# Binder mutations at the surface of ribosomal protein bS6

The target was the small ribosomal subunit protein bS6.

Target sequence: MAFYEHVVIARQDISPQQAEALNEQLKALIEENGGHIAKIEYWGLRNLTYRIKKNRKGHYSLLAIDAPAPAVKEMERQLLINEDVLRFMTIRVEELDLELSPVLARRDRGDRPERPREDFGAQAQA

Starting minibinder sequence: SIVEELKKKIKKSKNKSEARFYIYEFLVDLQDELSPSELEELKEKLKNTSNVEDMIKIIKDIFN

Predicted structure:
């Protein structure tokens, strides 16, 4: 058993609900392989720092994982073949961050994804 | 530079979780800029580190 922090980026074309469903699939996979997900944070649809291929945005999520290494390796194997996954990174850590504040997904509370009008970063209806 | 932009975001962060978010967002986006060996070195160094300041130091060393 070890601790991991895992970031996954899903294609911008999928819905937020589909991105959250991906996270639940990863949770189920970890649990089936003897692990536990201590925290899942959906960080929302965000600009990529660098454009990855043709995508300018992606759905970012963090999973805090307490699992045996084989469970994490199986999760990574599944992610490599998942067409909705652009990138991921798994880092083994000595301690999980269990603070439940997904601060960037909530940025100012004014950023409600009603009709993906991303300008202004707020609810402004440009 | 991109590392300087990361430092600014971290300084403005309200808590450790927000700072770690920026670091992980930065890392997952930038992994294509690293060779496979550099990426493995980064992950190896980060696995023993949960301190935000140490993570930034590791990032600066590998990207510079």
């Amino acid at each position: 058993m070890a601790f991991y922090e895992h970031v996954v980026i899903a294609r911008q074309d999928i819905s937020p609900q589909q991105a959250e469903a991906l996270n639940e699939q990863l949770k189920a996979l970890i649990e089936e392989n003897g692990g536990h997900i201590a925290k899942i944070e959906y960080w929302g649809l965000r600009n990529l720092t660098y454009r990855i291929k043709k995508n300018r945005k992606g759905h970012y999520s963090l999973l805090a994982i307490d699992a045996p290494a084989p469970a994490v390796k199986e999760m990574e194997r599944q992610l490599l073949i998942n067409e909705d996954v652009l990138r991921f990174m798994t880092i083994r850590v000595e301690e999980l961050d269990l603070e439940l504040s997904p601060v960037l997904a909530r940025r100012d509370r004014g950023d409600r994804p009603e009709r993906p009008r991303e300008d202004f970063g707020a609810q402004a209806q440009a | 530079s991109i590392v300087e932009e990361l430092k600014k975001k971290i300084k403005k962060s309200k808590n450790k979780s927000e700072a770690r978010f920026y670091i992980y967002e930065f890392l997952v986006d930038l992994q294509d800029e690293l060779s496979p060996s550099e990426l493995e070195e980064l992950k190896e160094k980060l696995k023993n580190t949960s301190n935000v300041e140490d993570m930034i130091k590791i990032i600066k060393d590998i990207f510079n």

All structures and effects on binding described here were predicted by computation, and none was measured.

## Contacts around the target's Met89 and Arg46

The first variant put tyrosine in place of Leu27, a residue of the binder's second helix that rested against the target's Met89. Predicted affinity fell, and no reliable bound arrangement emerged. A large ring with a polar tip may have suited the methionine less well than a compact aliphatic side chain. The starting sequence remained the working design, the best so far and the basis for further mutations.

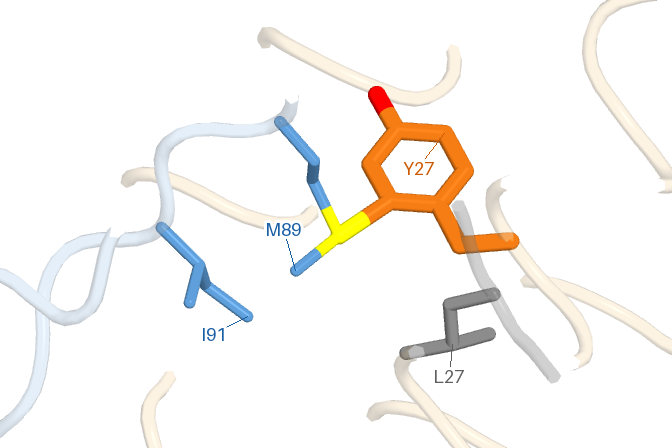
Tyrosine in place of Leu27 near the target's Met89 and Ile91, with the old side chain gray, the new one orange and target residues blue. Each close-up shows one of several predicted models, with close polar atoms joined by dashes; the text follows the consensus of the predictions, so the two can differ.

Next, methionine replaced the first helix's Ile2, which touched the target's Tyr50, and tyrosine replaced the second helix's Glu25, which formed a salt bridge with the target's Arg46 and lay against its Tyr60. Predicted affinity was essentially unchanged, and the pair was not kept. Met2 met the target's Thr49, while Tyr25 lay against its Trp43, Arg46 and Tyr60. Aromatic packing may have offset the lost charge pairing.

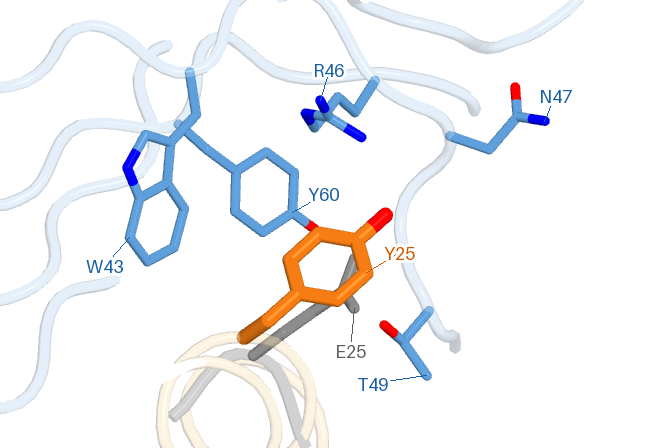
Tyrosine in place of Glu25, with the target's Trp43, Arg46 and Tyr60.

Proline in place of Glu25 was combined with leucine in place of Lys43, a third-helix residue that grazed the target's Met89 and Thr90. The modelled interaction got weaker, and the binder could not be placed with confidence. Proline removes the charge and tends to disrupt helices, making it the likelier cause, though it was not tested alone.

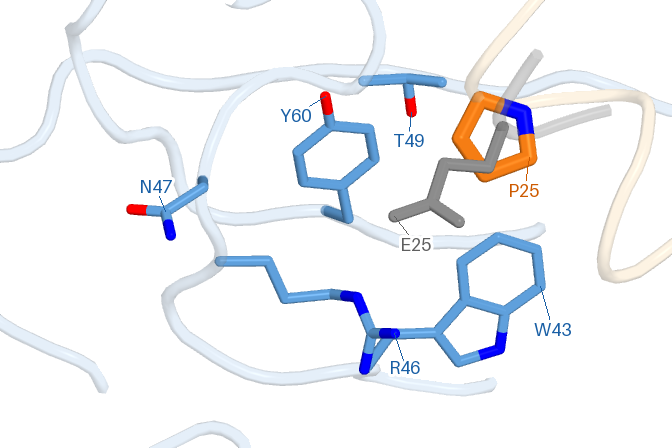
Proline in place of Glu25, near the target's Arg46 and Tyr60.

Another variant had serine in place of Lys43 and aspartate in place of Asn48, which lay at the margin of the target's Glu94. This was predicted to diminish binding, again leaving the docking uncertain. Aspartate might have repelled the glutamate, or both short polar residues might have destabilized the third helix.

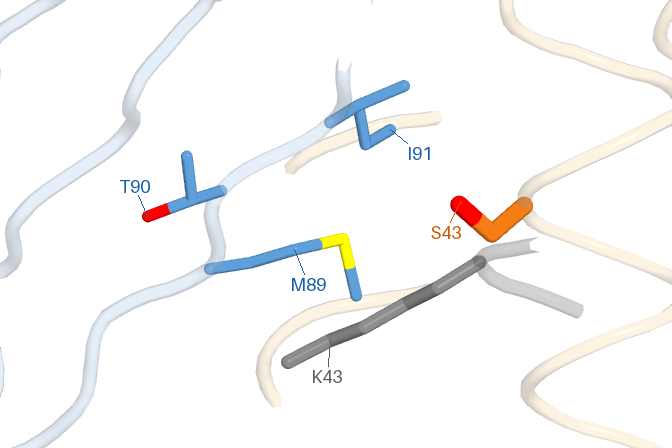
Serine in place of Lys43, beside the target's Met89, Thr90 and Ile91.

Asparagine was then tried in place of Leu27, the neighbour of the target's Met89. Predicted affinity fell sharply, and no dependable complex was obtained. Together with the tyrosine result, this suggested a site that needed a nonpolar side chain of moderate size. The starting design was retained.

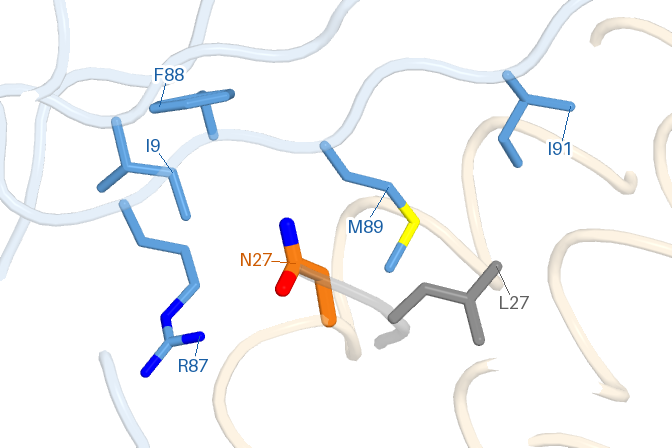
Asparagine in place of Leu27, near the target's Phe88, Met89 and Ile91.

## Along the binder's second helix

Leucine was put in place of Arg20, which formed salt bridges with the target's Glu5 and Asp97. The mutation was predicted to boost binding, and the variant became the working design. Leu20 leaned against Asp97. Farther along, the binder's Asp29 gained a backbone hydrogen bond to the target's Arg87, and its Glu33 a hydrogen bond to the target's Tyr50, while its Tyr24 lost a hydrogen bond to the target's Glu5. Exposed salt bridges compete with water and often contribute little, so a better-seated helix may have outweighed their loss.

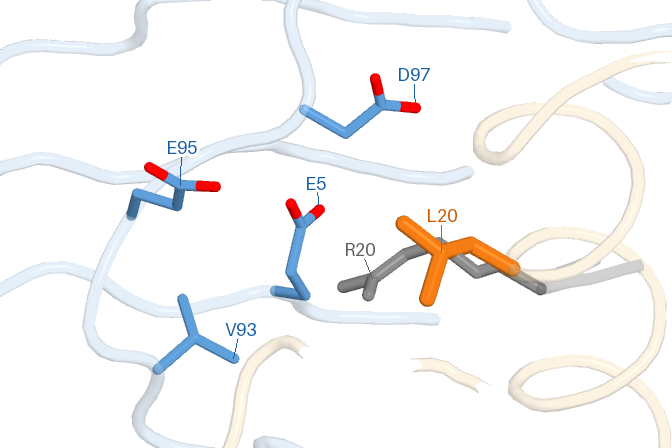
Leucine in place of Arg20, with the target's Glu5, Val93 and Asp97.

Threonine then replaced Phe21, which covered the target's Trp43, Arg46 and Val103, and glutamine replaced Glu33, the binder's link to the target's Tyr50. Modelled binding held about level, and neither was adopted. Thr21 still touched Trp43 and hydrogen-bonded to the target's Ser101, perhaps compensating for the missing ring. Gln33 preserved the bond to Tyr50, which apparently required no charge.

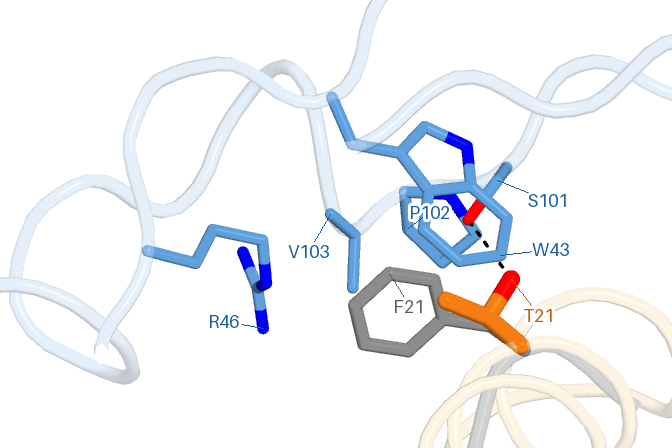
Threonine in place of Phe21, with the target's Trp43, Arg46, Ser101 and Val103.

The next variant carried leucine in place of Lys16, which paired with the target's Glu95, and isoleucine in place of Val28, which nestled among the target's Val7, Ile9, Tyr60, Phe88 and Met89. The modelled interaction got much weaker, with no trustworthy binding geometry. Crowding of the valine's site, loss of the lysine, or both could have been responsible.

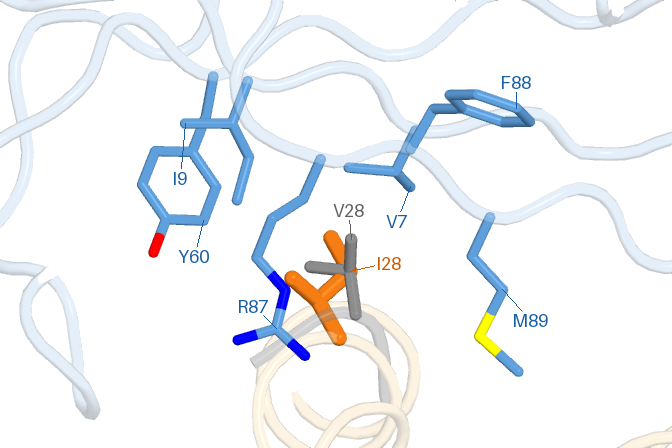
Isoleucine in place of Val28, laid onto the earlier design's pose among the target's Val7, Ile9, Tyr60 and Met89.

Glutamine in place of Glu25, the partner of the target's Arg46, was paired with methionine in place of Leu39, a third-helix residue that only brushed the target's Met89. Predicted affinity fell. Met39 now sat against Met89, and Gln25 against the target's Thr49 and Tyr60, but the salt bridge was gone. The added packing seemed too little to replace it.

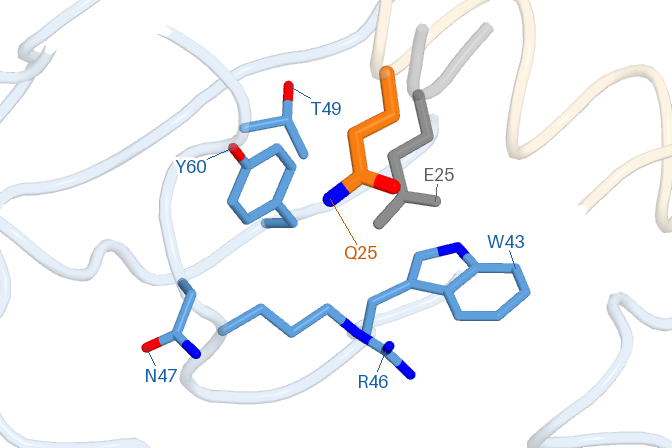
Glutamine in place of Glu25, with the target's Arg46, Thr49 and Tyr60.

Phenylalanine was introduced in place of Tyr24, whose ring lay on the target's Glu5 and Ile91. This was predicted to diminish binding greatly, and the binder's position became uncertain. Only a hydroxyl had been removed, which may have suited the polar surroundings of Glu5. It made no steady hydrogen bond to the target in the working design, however, so the contacts did not explain so large an effect.

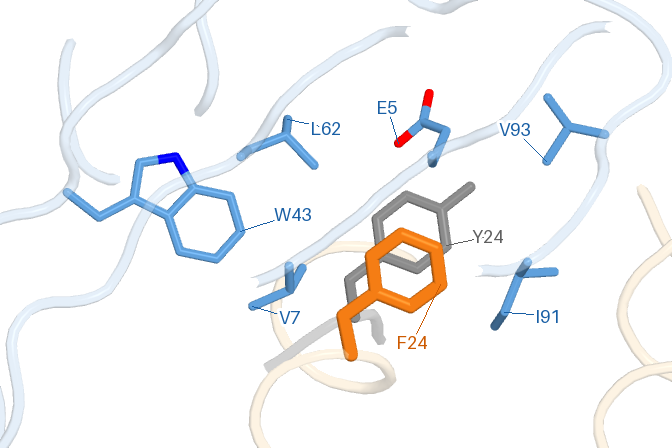
Phenylalanine in place of Tyr24, near the target's Glu5, Val7 and Ile91.

## The third helix and the interface rim

Phenylalanine in place of Tyr24 was tried again, now with serine in place of Lys47, a third-helix residue whose positive charge lay against the target's Arg92. The modelled interaction got weaker, and the variant was set aside. The binder shifted, with Phe24 touching the target's Glu5, Val7, Met89 and Ile91, and Ser47 hydrogen-bonding to the backbone of Arg92. The decline was smaller than with phenylalanine alone, suggesting that serine partly compensated by relieving repulsion.

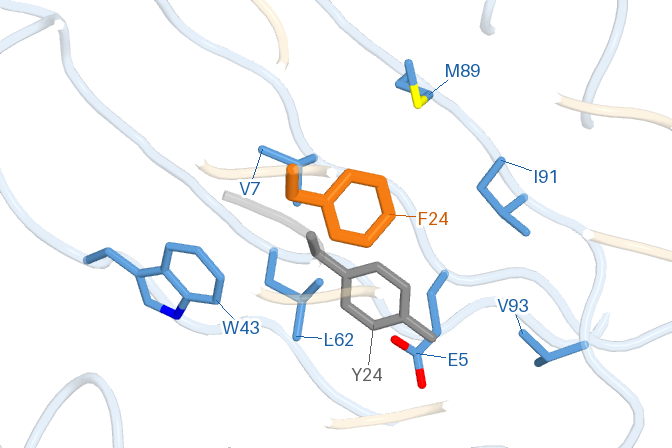
Phenylalanine in place of Tyr24, with the target's Glu5, Val7, Met89 and Ile91.

Serine in place of Lys47 was next combined with threonine in place of Ser50, a binder loop residue that skimmed the target's Glu95. Predicted affinity rose, and both mutations entered the working design. Ser47 again bonded to the backbone of the target's Arg92, and Thr50 settled against its Glu94. Removing a clash of charges and adding a methyl group were both plausible benefits, but their shares could not be separated.

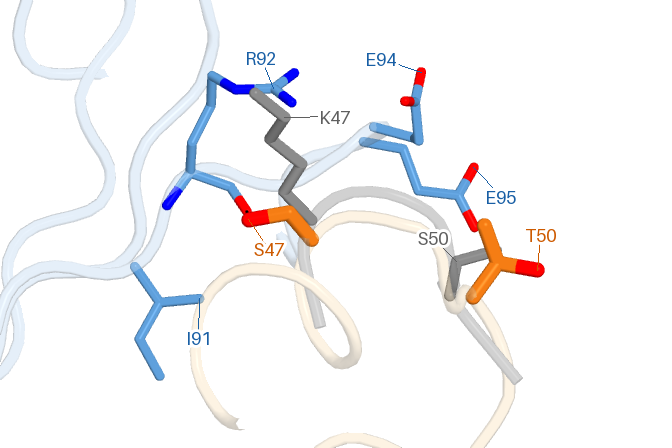
Serine in place of Lys47 and threonine in place of Ser50, with the target's Arg92, Glu94 and Glu95.

Arginine then replaced Ser17, a second-helix residue hydrogen-bonded to the target's Asp97, while valine replaced Asn48, which lightly touched its Arg92 and Glu94. The pair was predicted to diminish binding and was dropped. Val48 stayed marginal. Arg17 formed salt bridges with the target's Glu5 and Asp97, but approached its Lys39, and the binder's Leu20 lost contact with Asp97. As at position 20, an arginine facing these acids may have cost more than it returned.

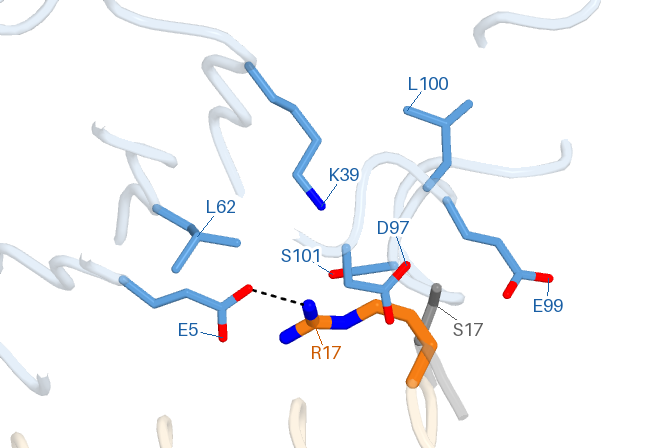
Arginine in place of Ser17, with the target's Glu5, Lys39 and Asp97.

Isoleucine in place of Phe21, which spanned the target's Trp43, Arg46 and Val103, came with glycine in place of Asp32, which formed a salt bridge with its Arg87. Predicted affinity fell. Ile21 retained only Trp43, and Gly32 scarcely reached Arg87. Since threonine had been tolerated at position 21, the lost salt bridge and glycine's poor helix propensity were reasonable suspects, although isoleucine also lacked threonine's hydrogen bond.

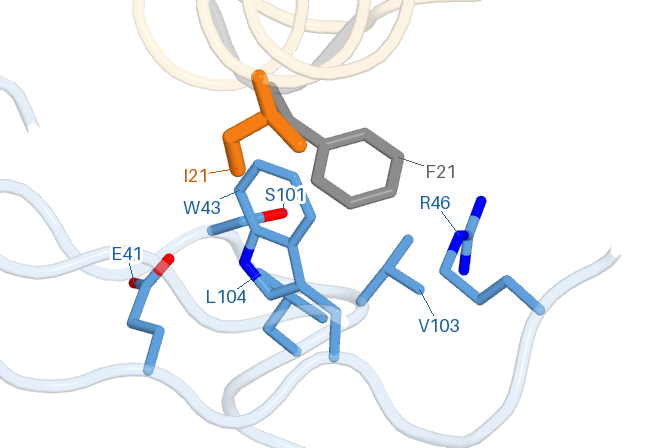
Isoleucine in place of Phe21, with the target's Trp43, Arg46 and Val103.

Valine in place of Asn48, at the edge of the target's Arg92 and Glu94, was revisited alongside leucine in place of the binder's Glu5, a first-helix residue with no persistent target contact. The modelled interaction got stronger, making this the working design. Leu5 stayed clear of the target, Val48 only grazed Glu94, and the binder lost hydrogen bonds from Asp29 to the target's Tyr60 and from Ser47 to its Arg92. The contacts did not account for the gain, which may have arisen within the binder's own fold.

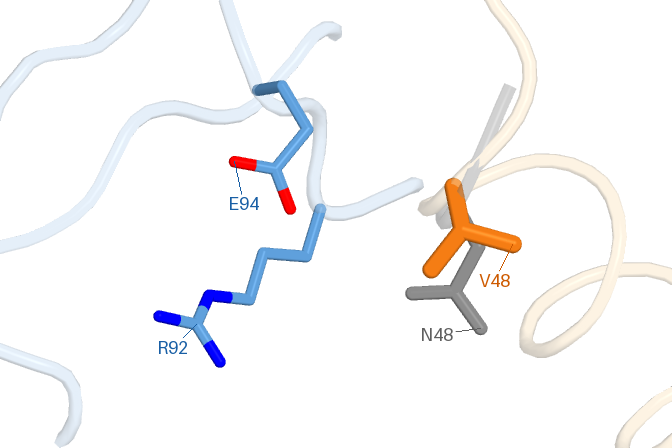
Valine in place of Asn48, beside the target's Arg92 and Glu94.

## The target's sheet and flanking loops

Glutamine was tested alone in place of Glu25, which engaged the target's Arg46 and Tyr60. Predicted affinity fell. Gln25 still touched Tyr60 but lost the salt bridge. Because the two side chains are so similar in shape, this pointed to a real role for the charge, for which tyrosine's broader packing may earlier have substituted.

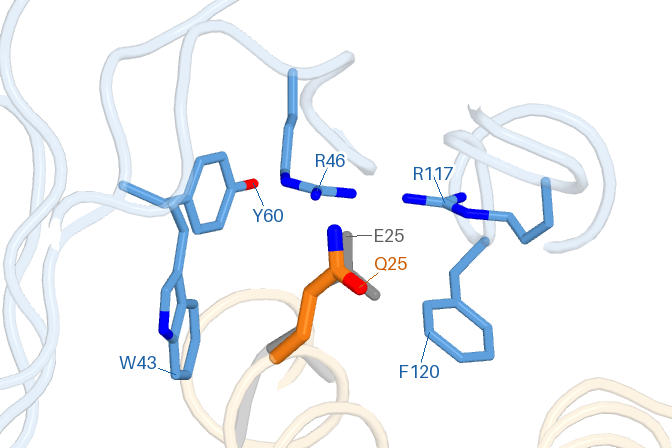
Glutamine in place of Glu25, with the target's Trp43, Arg46 and Tyr60.

Tryptophan replaced Val28, enclosed by the target's Val7, Ile9, Tyr60, Arg87, Phe88 and Met89, and isoleucine replaced the third helix's Leu46, which rested on the target's Ile91. The combination was predicted to diminish binding severely, and yielded no credible docked structure. The indole was probably too large for the valine's site, although a contribution from isoleucine could not be excluded.

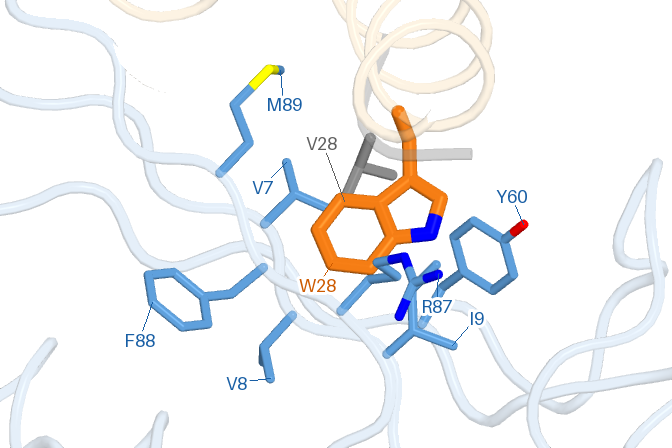
Tryptophan in place of Val28, laid onto the earlier design's pose among the target's Val7, Ile9, Tyr60 and Met89.

Leucine was put in place of Ile2, which by now had no lasting contact with the target. The modelled interaction got weaker. Leu2 reached the target's Thr49, as methionine had, and the binder's Asp29 regained its bond to the target's Tyr60, so the contacts offered no explanation.

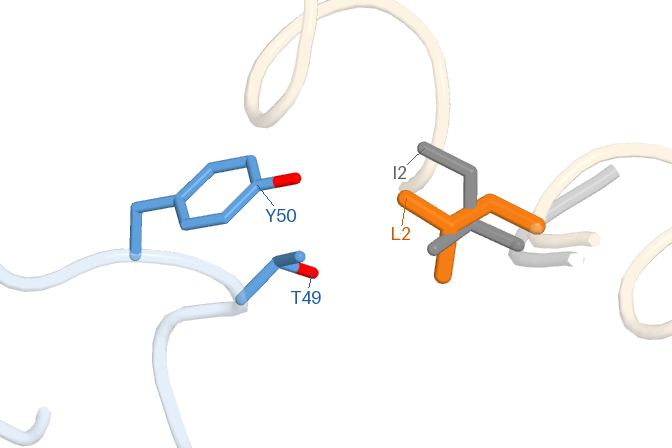
Leucine in place of Ile2, near the target's Thr49 and Tyr50.

Leucine was also tested alone in place of Lys16, now only loosely associated with the target's Glu95. Predicted affinity fell steeply, and the working design stood. Leu16 made no stable target contact. The lysine may have supplied longer-range attraction to the acidic loop, though its slight contact hardly explained the size of the loss. This mutation might therefore have sufficed for the earlier decline when paired with isoleucine at position 28.

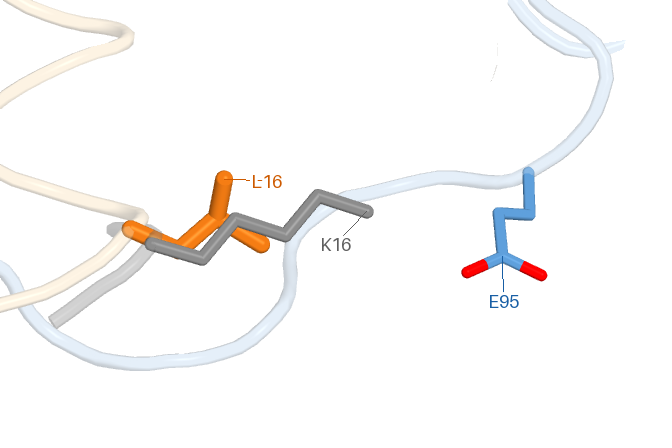
Leucine in place of Lys16, near the target's Glu95.

## The resulting complex

The best design had leucine in place of Glu5 and Arg20, serine in place of Lys47, valine in place of Asn48 and threonine in place of Ser50. Its predicted binding was far stronger than that of the starting design, and its interface was modelled with confidence.

Final sequence: SIVELLKKKIKKSKNKSEALFYIYEFLVDLQDELSPSELEELKEKLSVTTNVEDMIKIIKDIFN

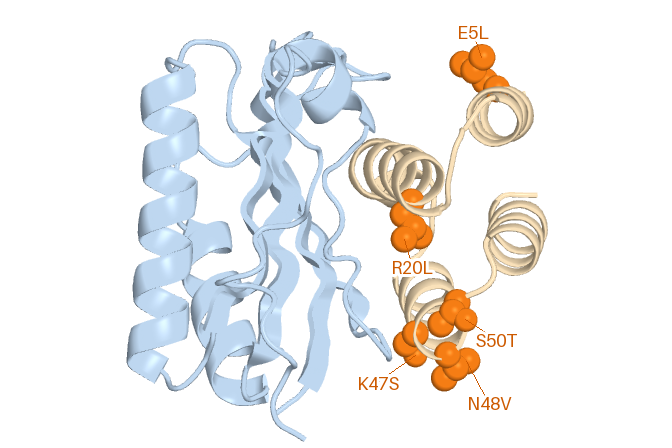
The whole final complex, with the target pale blue, the binder pale orange and side chains that differ from the start as orange spheres.

## What bS6 asked of a binder

The predictions favored a helix laid across the target's sheet, carrying a closely fitted core: tyrosine at binder position 24 over the target's Glu5, Val7 and Ile91, leucine at 27 against its Met89, and valine at 28 in the hollow lined by its Val7, Ile9 and Tyr60. The binder's Phe21 and Leu46 extended this packing to the target's Trp43 and Ile91, respectively.

Around the core, the favored designs kept acidic residues at binder positions 25 and 32, facing the target's Arg46 and Arg87, and lysine at 16 near its Glu95. The binder's Asp29 and Gln31 hydrogen-bonded to the target's Thr49 and the backbone of its Phe88. Leucine was preferred to arginine at binder position 20, and small neutral residues at 47 and 50 were favored as a pair beside the target's Arg92 and Glu94.

The predictions argued against removing the hydroxyl of Tyr24, putting tyrosine or asparagine at 27, glutamine at 25, or leucine at 2 or 16. On the less certain evidence of paired mutations, they also disfavored extra bulk at 28, arginine at 17, and proline or glycine within the binding helix.